# Fitting a helical minibinder to a Desemzia acetyltransferase

A phenylalanine sits in a loop between two strands of ribosomal-protein-alanine N-acetyltransferase from Desemzia, with a leucine on one side and acidic residues on the other. This enzyme is our target, and a 76-residue minibinder is modelled against that mixed greasy and charged surface.

Target sequence: MNQSSDNQQLGKVRFSFESEEGVGPAELFSLADESYLTSSPWSIGGFAEDMKSEHAYYGLAMNDTGCIGYMGYHLLFDEAEITNFVIKKNFQQQGIATRLLQAGLNELKKKECKKIFLEVRESNQPAIRLYENNGFVRLGIRKNYYHEPEENAIIMQLTL

Starting binder sequence: GMTPEQQEVHNQLEELIEQLKDPDLTLEELEEIFAKLNAIQARIAGMPPDANKYRLGVFARLAKNYVEKLIAKAKQ

The two are predicted to dock like this:
Amino acid sequence: MNQSSDNQQLGKVRFSFESEEGVGPAELFSLADESYLTSSPWSIGGFAEDMKSEHAYYGLAMNDTGCIGYMGYHLLFDEAEITNFVIKKNFQQQGIATRLLQAGLNELKKKECKKIFLEVRESNQPAIRLYENNGFVRLGIRKNYYHEPEENAIIMQLTL
Amino acid sequence: GMTPEQQEVHNQLEELIEQLKDPDLTLEELEEIFAKLNAIQARIAGMPPDANKYRLGVFARLAKNYVEKLIAKAKQ
């Protein structure tokens, strides 16, 4: 008996913060490109450089088809910045983003992180709501921070 | 890959991070590191926008936040 595509997505998502699970720069780029967050300056080469950094980490959302989302962040001493947050388009609106974010916050607590920052396009209301619902507050705006199209960034912070 | 200027800034940031691991830094030394981080941020701001500029900006900001905490603690 075949499971419907609507139900497969909810019951089999796990999160991994311990290893890359075979996920490389090309796959991270492809996921970002599919979710239209890729208008930022992050090329495949950008992900490759980021993955080489000793300060960069990736938490992955995985199901039986592979990686369906990720949270990239830098951690230095006791503060972090979320640099990428991607959920594959056909898995959005199912609570997976909230679960991934909460798993990432728990991981950062284990690493004794005290504060987390991020930037988000001013127009990205779904992401802004996600972060605000999880305790992030707006700190300010960085004018014309994003390109293609040009747009302000909202700076947000969470204290752990 | 990074441009030569981006690589130089990256190396300077890693060097400053290594210095910050010393628990015996004086307030004067911390303020010197803070000043160097401000200069590095200005260099990064002048770079063409790309992923490496963004990553260097994140790196510099996190380092600066930490130095600010150490300075505040040293003044207590």

At the start, the binder's helix 1 meets the phenylalanine, target F77, along with target L76 and H55. Helix 3 runs from target W42 across the strands to target D78 and E79. All structures and outcomes here are computer predictions, untested by experiment. Each design adds one or more substitutions to the template, the best design so far, and is judged against it.

## Around target L76

What does E14L + A63P, in helices 1 and 3, do to the starting binder? It brings a large predicted loss. Leucine gives up the hydrogen bond from binder E14 to target H55. Binder position 63 only grazes target L76 either way, but proline tends to distort a helix, and binder Y54 and R55 both lose contacts along helix 3. Either substitution could be responsible, and neither is kept.

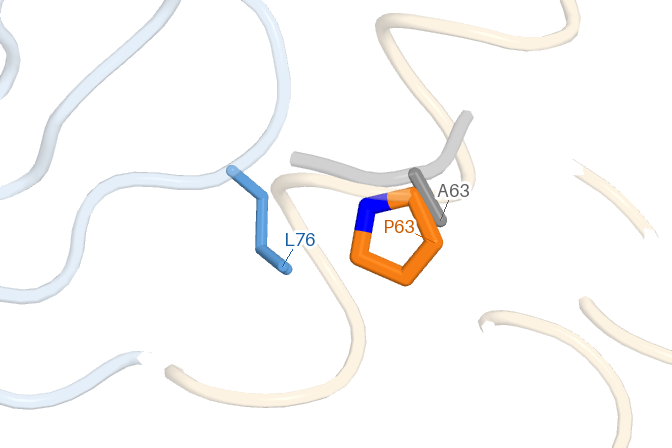
Binder A63P beside target L76, with the old side chain in gray, the new one in orange and the target in blue. Each close-up shows one of several predicted models, with close polar atoms joined by dashes; the text counts only contacts that most of the models share.

How does L62F, midway along helix 3, fare? The predicted loss is large. Binder L62 nestles among target H74, L76, E79 and A80, whereas the phenylalanine design cannot be placed reliably on the target. A rigid ring is probably too bulky for this space.

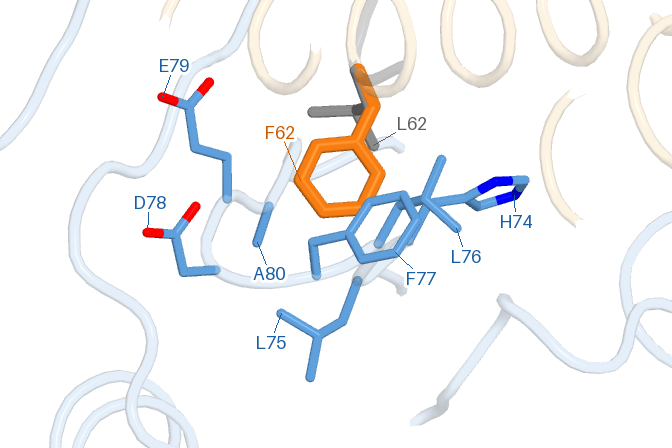
Binder L62F laid onto the template's pose, with target residues H74 through A80.

## The loops at target W42 and F77

What comes of E29Q + A51S, in helices 2 and 3? This design makes a predicted gain and becomes the template. Binder position 29 has no lasting contact with the target in either form, and serine at 51 rests on target W42 as alanine does. Binder R61 also settles against target R142. These contacts offer no clear explanation, and neither substitution can be credited alone.

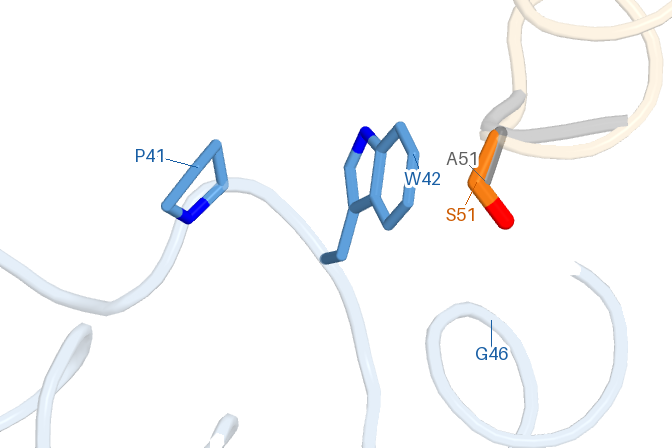
Binder A51S with target P41, W42 and G46.

Does Y66R, late in helix 3, change the picture? It gives a predicted gain and is carried forward. Both side chains lie against target F77, so the contacts alone do not say why. Arginine can stack on an aromatic ring, and its positive charge may suit the neighboring acids, target D78 and E79.

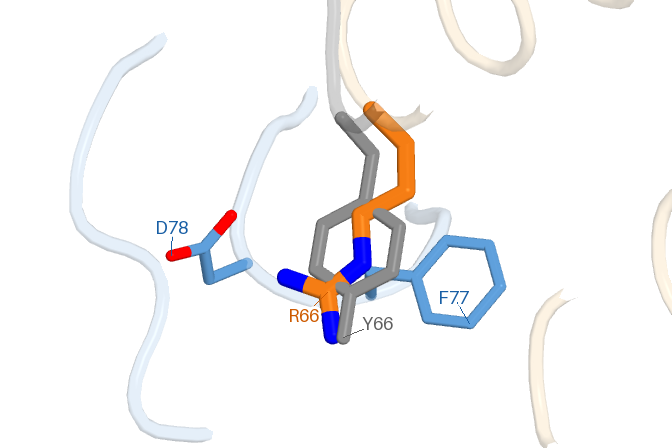
Binder Y66R beside target F77 and D78.

And L20F, in helix 1? The result is a predicted loss. The new ring touches target F77 just as leucine does, but contacts shift elsewhere. Binder N65 gains packing with target E79, while binder M2 and V58 part from target E49 and T83, respectively, and binder R55 loses its hydrogen bond to the target E49 backbone. The larger side chain may nudge the whole binder out of position.

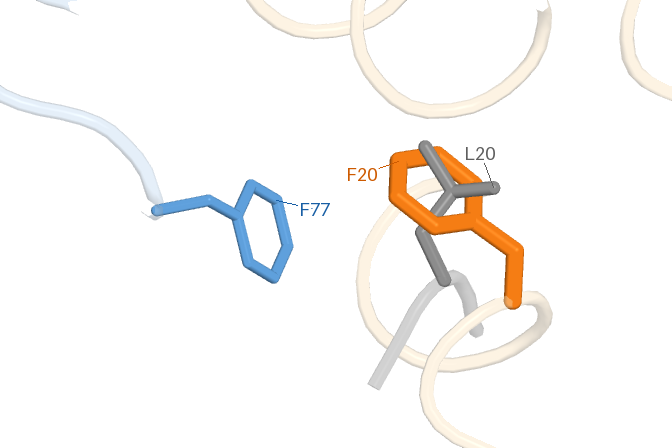
Binder L20F next to target F77.

## Along the target's F77 to E79 turn

What happens with N65H in helix 3? The prediction is essentially unchanged, so the template keeps asparagine. Histidine preserves the hydrogen bond to target E79 and also reaches target F117, an extra contact that brings no evident benefit.

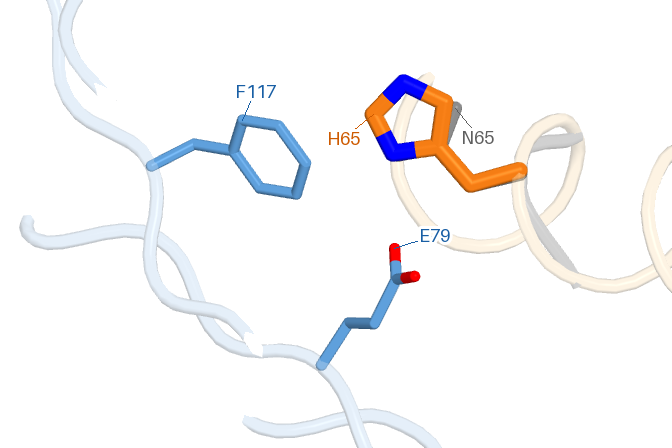
Binder N65H with target E79 and F117.

Does I17V, which trims a carbon from a helix 1 side chain, matter? The design comes out about level and is not adopted. Valine covers target L76 and F77 as isoleucine does, suggesting that either branched hydrophobic residue serves. Binder R55 loses its hydrogen bond to the target E49 backbone here too, so that bond alone seems a poor explanation for losses elsewhere.

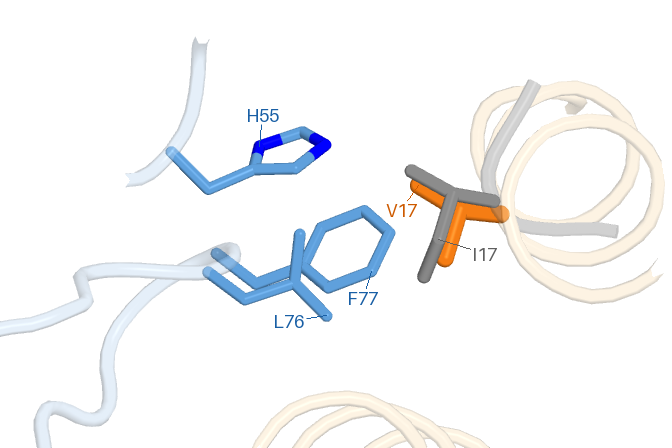
Binder I17V with target H55, L76 and F77.

Where does G1R + K21F, at the chain's start and in helix 1, lead? It leads to a large predicted loss. Binder position 1 still only brushes target E49, and position 21 still leans on target F77. The hydrogen bond from binder R55 to the target E49 backbone goes, but the contacts do not account for so big a drop, and the blame cannot be divided.

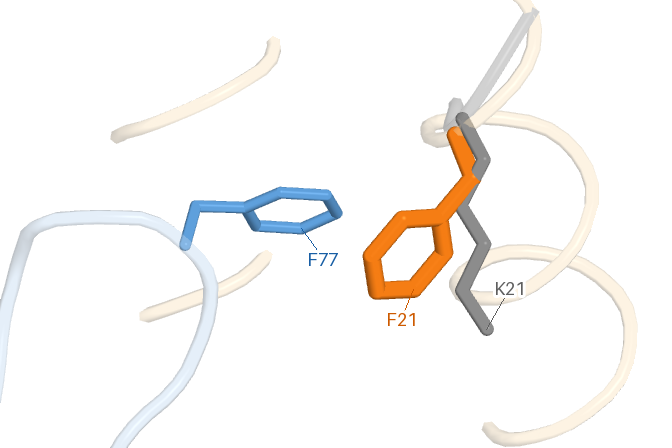
Binder K21F beside target F77.

What about N65F, a different ring in helix 3? A predicted loss follows. Phenylalanine presses against target E79 and F117 but cannot form asparagine's hydrogen bond to E79. Elsewhere, binder L62 picks up target E81 and binder M2 leaves target E49. Since histidine also reaches target F117, keeps the bond and holds level, the missing polar partner for target E79 is the likely cost.

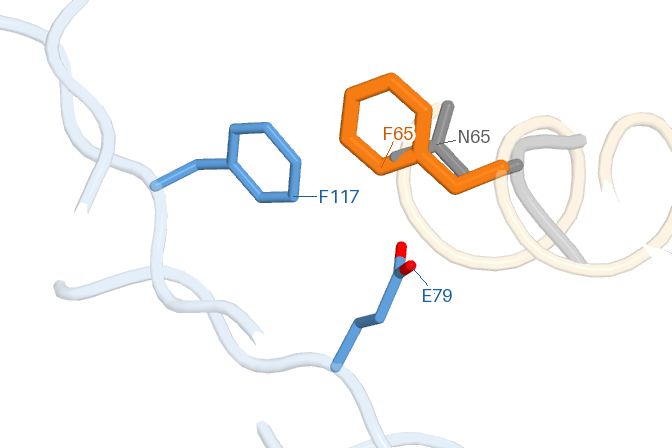
Binder N65F with target E79 and F117.

## Charged patches at target D50 and E81

How does the template respond to G1Y + R55H, at the chain's start and in helix 3? It suffers a large predicted loss. Binder R55 lies along target W42, E49 and D50, with a salt bridge to D50 and a hydrogen bond to the E49 backbone. The shorter, mostly neutral histidine touches target W42, D50 and H74, but offers D50 a hydrogen bond in place of the salt bridge. Meanwhile, the new tyrosine meets target G45, and binder M2 leaves target E49. Losing the charge pair is a plausible cause, though the tyrosine may contribute.

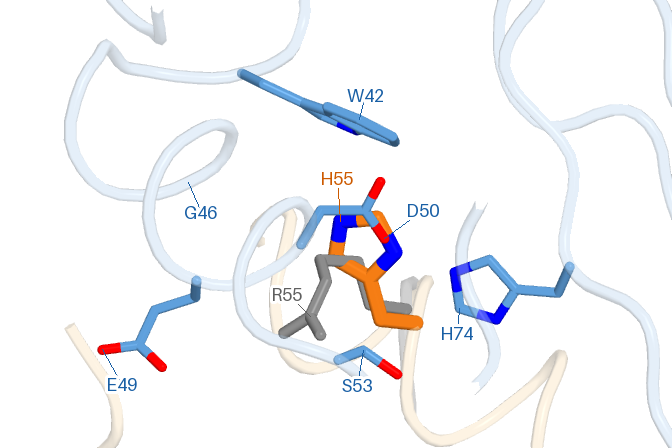
Binder R55H among target W42, E49, D50 and H74.

What does reversing a helix 3 charge with R61E do? It produces a predicted loss. Binder R61 forms salt bridges with target E81 and E119, despite lying near the positive target R142. Glutamate pairs with R142 instead, but abandons both acids and brings negative charge into their neighborhood. On balance, this patch appears to prefer a positive partner.

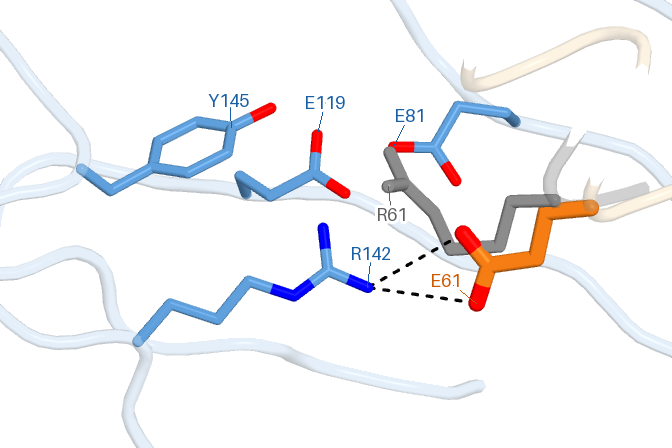
Binder R61E with target E81, E119, R142 and Y145.

How does M2Y + E14S, in the opening loop and helix 1, turn out? The pair comes back as a predicted loss. Binder M2 rests against target E49, which tyrosine hardly reaches, and serine drops the hydrogen bond from binder E14 to target H55. Several helix 3 contacts also shift. Both designs that replace E14 lose ground, which suggests its bond is useful, but each carries a second substitution.

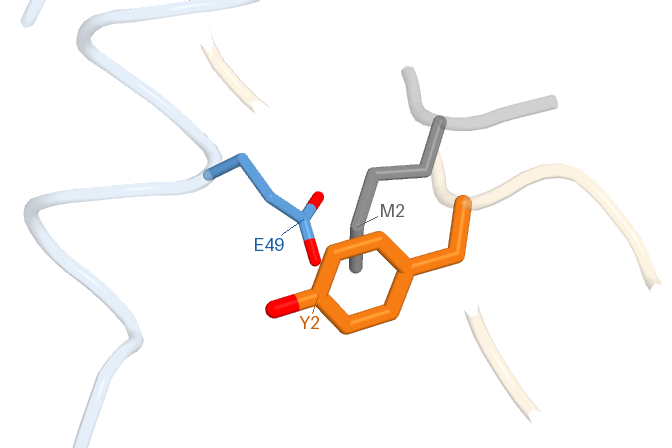
Binder M2Y near target E49.

## From target W42 across the strands

What is the effect of Y54F, which removes a hydroxyl from helix 3? There is no appreciable predicted change, and tyrosine stays. Either ring sits against target W42, T83 and Y145. In this template the hydroxyl makes no steady hydrogen bond to the target, so there seems little to lose.

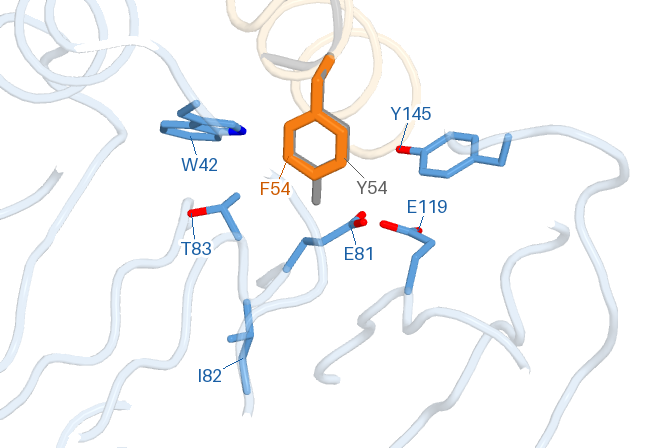
Binder Y54F with target W42, T83, E119 and Y145.

What if F59D puts a small acid in place of a helix 3 ring? The design earns a predicted gain and takes over as the template. Binder F59 lies against target H55 and L76, while aspartate keeps the L76 contact and adds a hydrogen bond to target H74. Binder E14 now packs against target H55, although binder M2 loses its contact with target E49 and binder R55 its hydrogen bond there. A carboxylate suits a histidine that can donate a hydrogen bond, which may explain the gain.

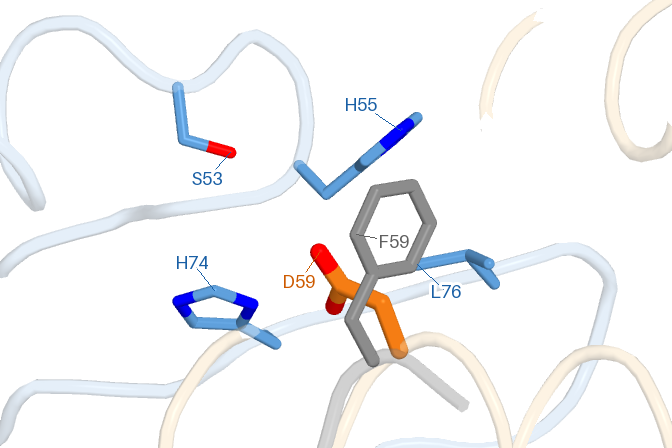
Binder F59D among target S53, H55, H74 and L76.

How does Y54F behave in this new template? Again the prediction holds steady, and the substitution is set aside. This time binder Y54 does hydrogen-bond to target E119. Phenylalanine loses that bond while keeping the ring contacts, so the bond appears dispensable.

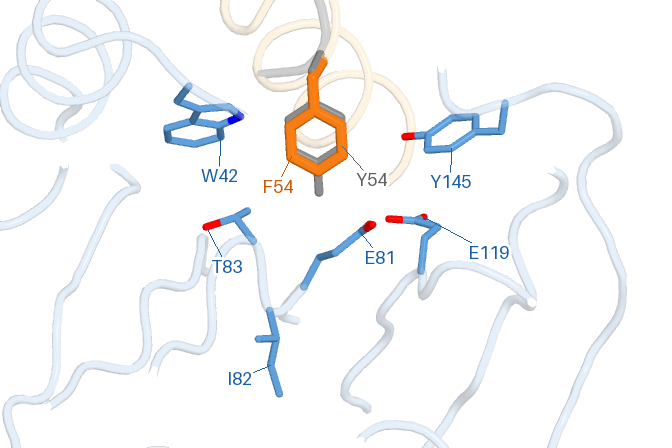
Binder Y54F with target W42, E81, T83, E119 and Y145.

And if Y54A removes the ring altogether? Even this leaves the prediction about the same, and the template stands. Alanine makes no persistent contact, giving up target W42, T83, Y145 and E119. A side chain can look well connected in a model and still add little to predicted binding.

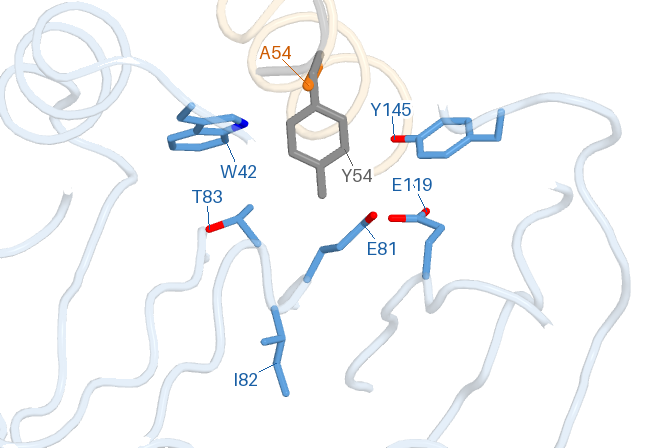
Binder Y54A with target W42, T83, E119 and Y145.

What does V58N do, one helical turn farther on? It registers a predicted loss. Binder V58 fits against target H74 and E81. Asparagine retains only E81, and binder L62 loses touch with target H74 as well. Valine's compact, nonpolar shape probably helps seat this stretch of helix on the strands.

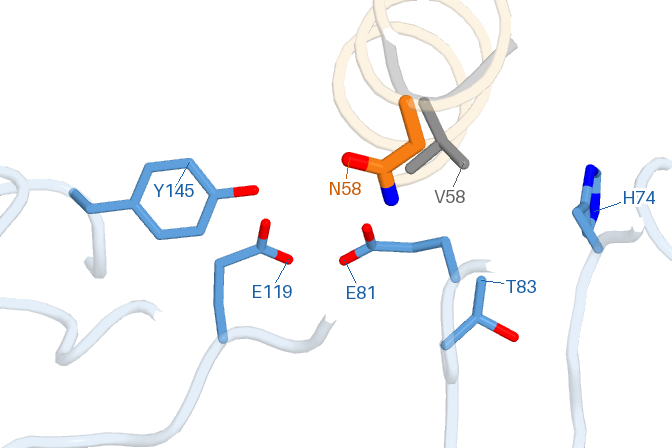
Binder V58N beside target H74, E81 and T83.

What results from I17H + Y54F, spanning helices 1 and 3? The design shows a large predicted loss. It has no dependable placement on the target, so its contacts cannot be read. Because Y54F alone is neutral in this template, suspicion falls on I17H, though a combined effect is possible. Binder I17 sits against target H55, L76 and F77, and a polar ring likely fits there less well than isoleucine or valine.

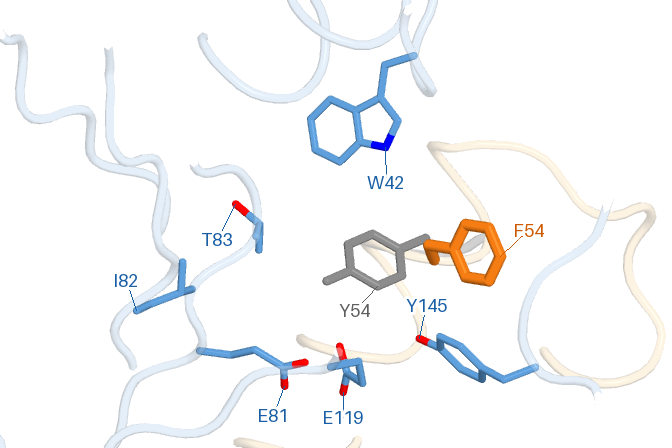
Binder Y54F, from the I17H + Y54F design laid onto the template's pose, with target W42, T83, E119 and Y145.

## The whole interface

The best design carries E29Q + A51S + F59D + Y66R. It represents a large predicted gain over the start, and its interface is modelled with confidence.

Final binder sequence: GMTPEQQEVHNQLEELIEQLKDPDLTLEQLEEIFAKLNAIQARIAGMPPDSNKYRLGVDARLAKNRVEKLIAKAKQ

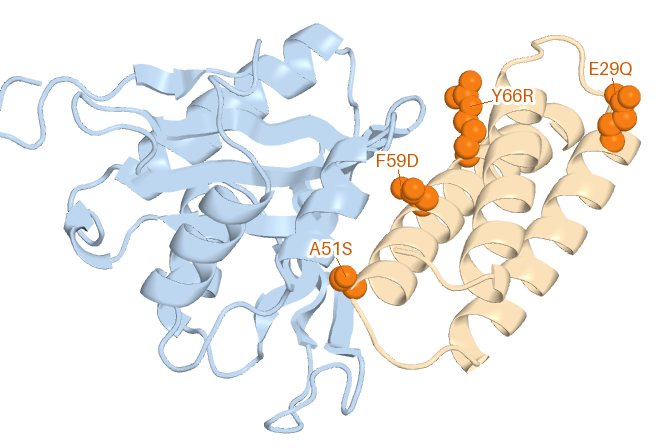
The final complex, with the target in pale blue, the binder in pale orange and side chains that differ from the start as orange spheres.

The predictions favor a center of modestly sized aliphatic side chains. Binder I17 and L20 cover the region around target F77, while V58 and L62 sit on the strands around target H74. Valine also serves at 17. Avoid phenylalanine at 20 or 62, asparagine at 58 and probably histidine at 17. Proline within helix 3 is also suspect.

Around that center, they favor polar partners matched to the target: aspartate at binder position 59 for target H74, arginine at 61 for target E81 and E119, a hydrogen-bond donor at 65 for target E79, and arginine at 66 against target F77. Avoid an acid at 61 or a nonpolar ring at 65. Binder E14 and R55, which face target H55 and D50, look worth keeping, as do binder Q29 and S51, though that evidence comes only from paired substitutions. Binder position 54 is more permissive, with tyrosine, phenylalanine and alanine all giving similar predicted binding.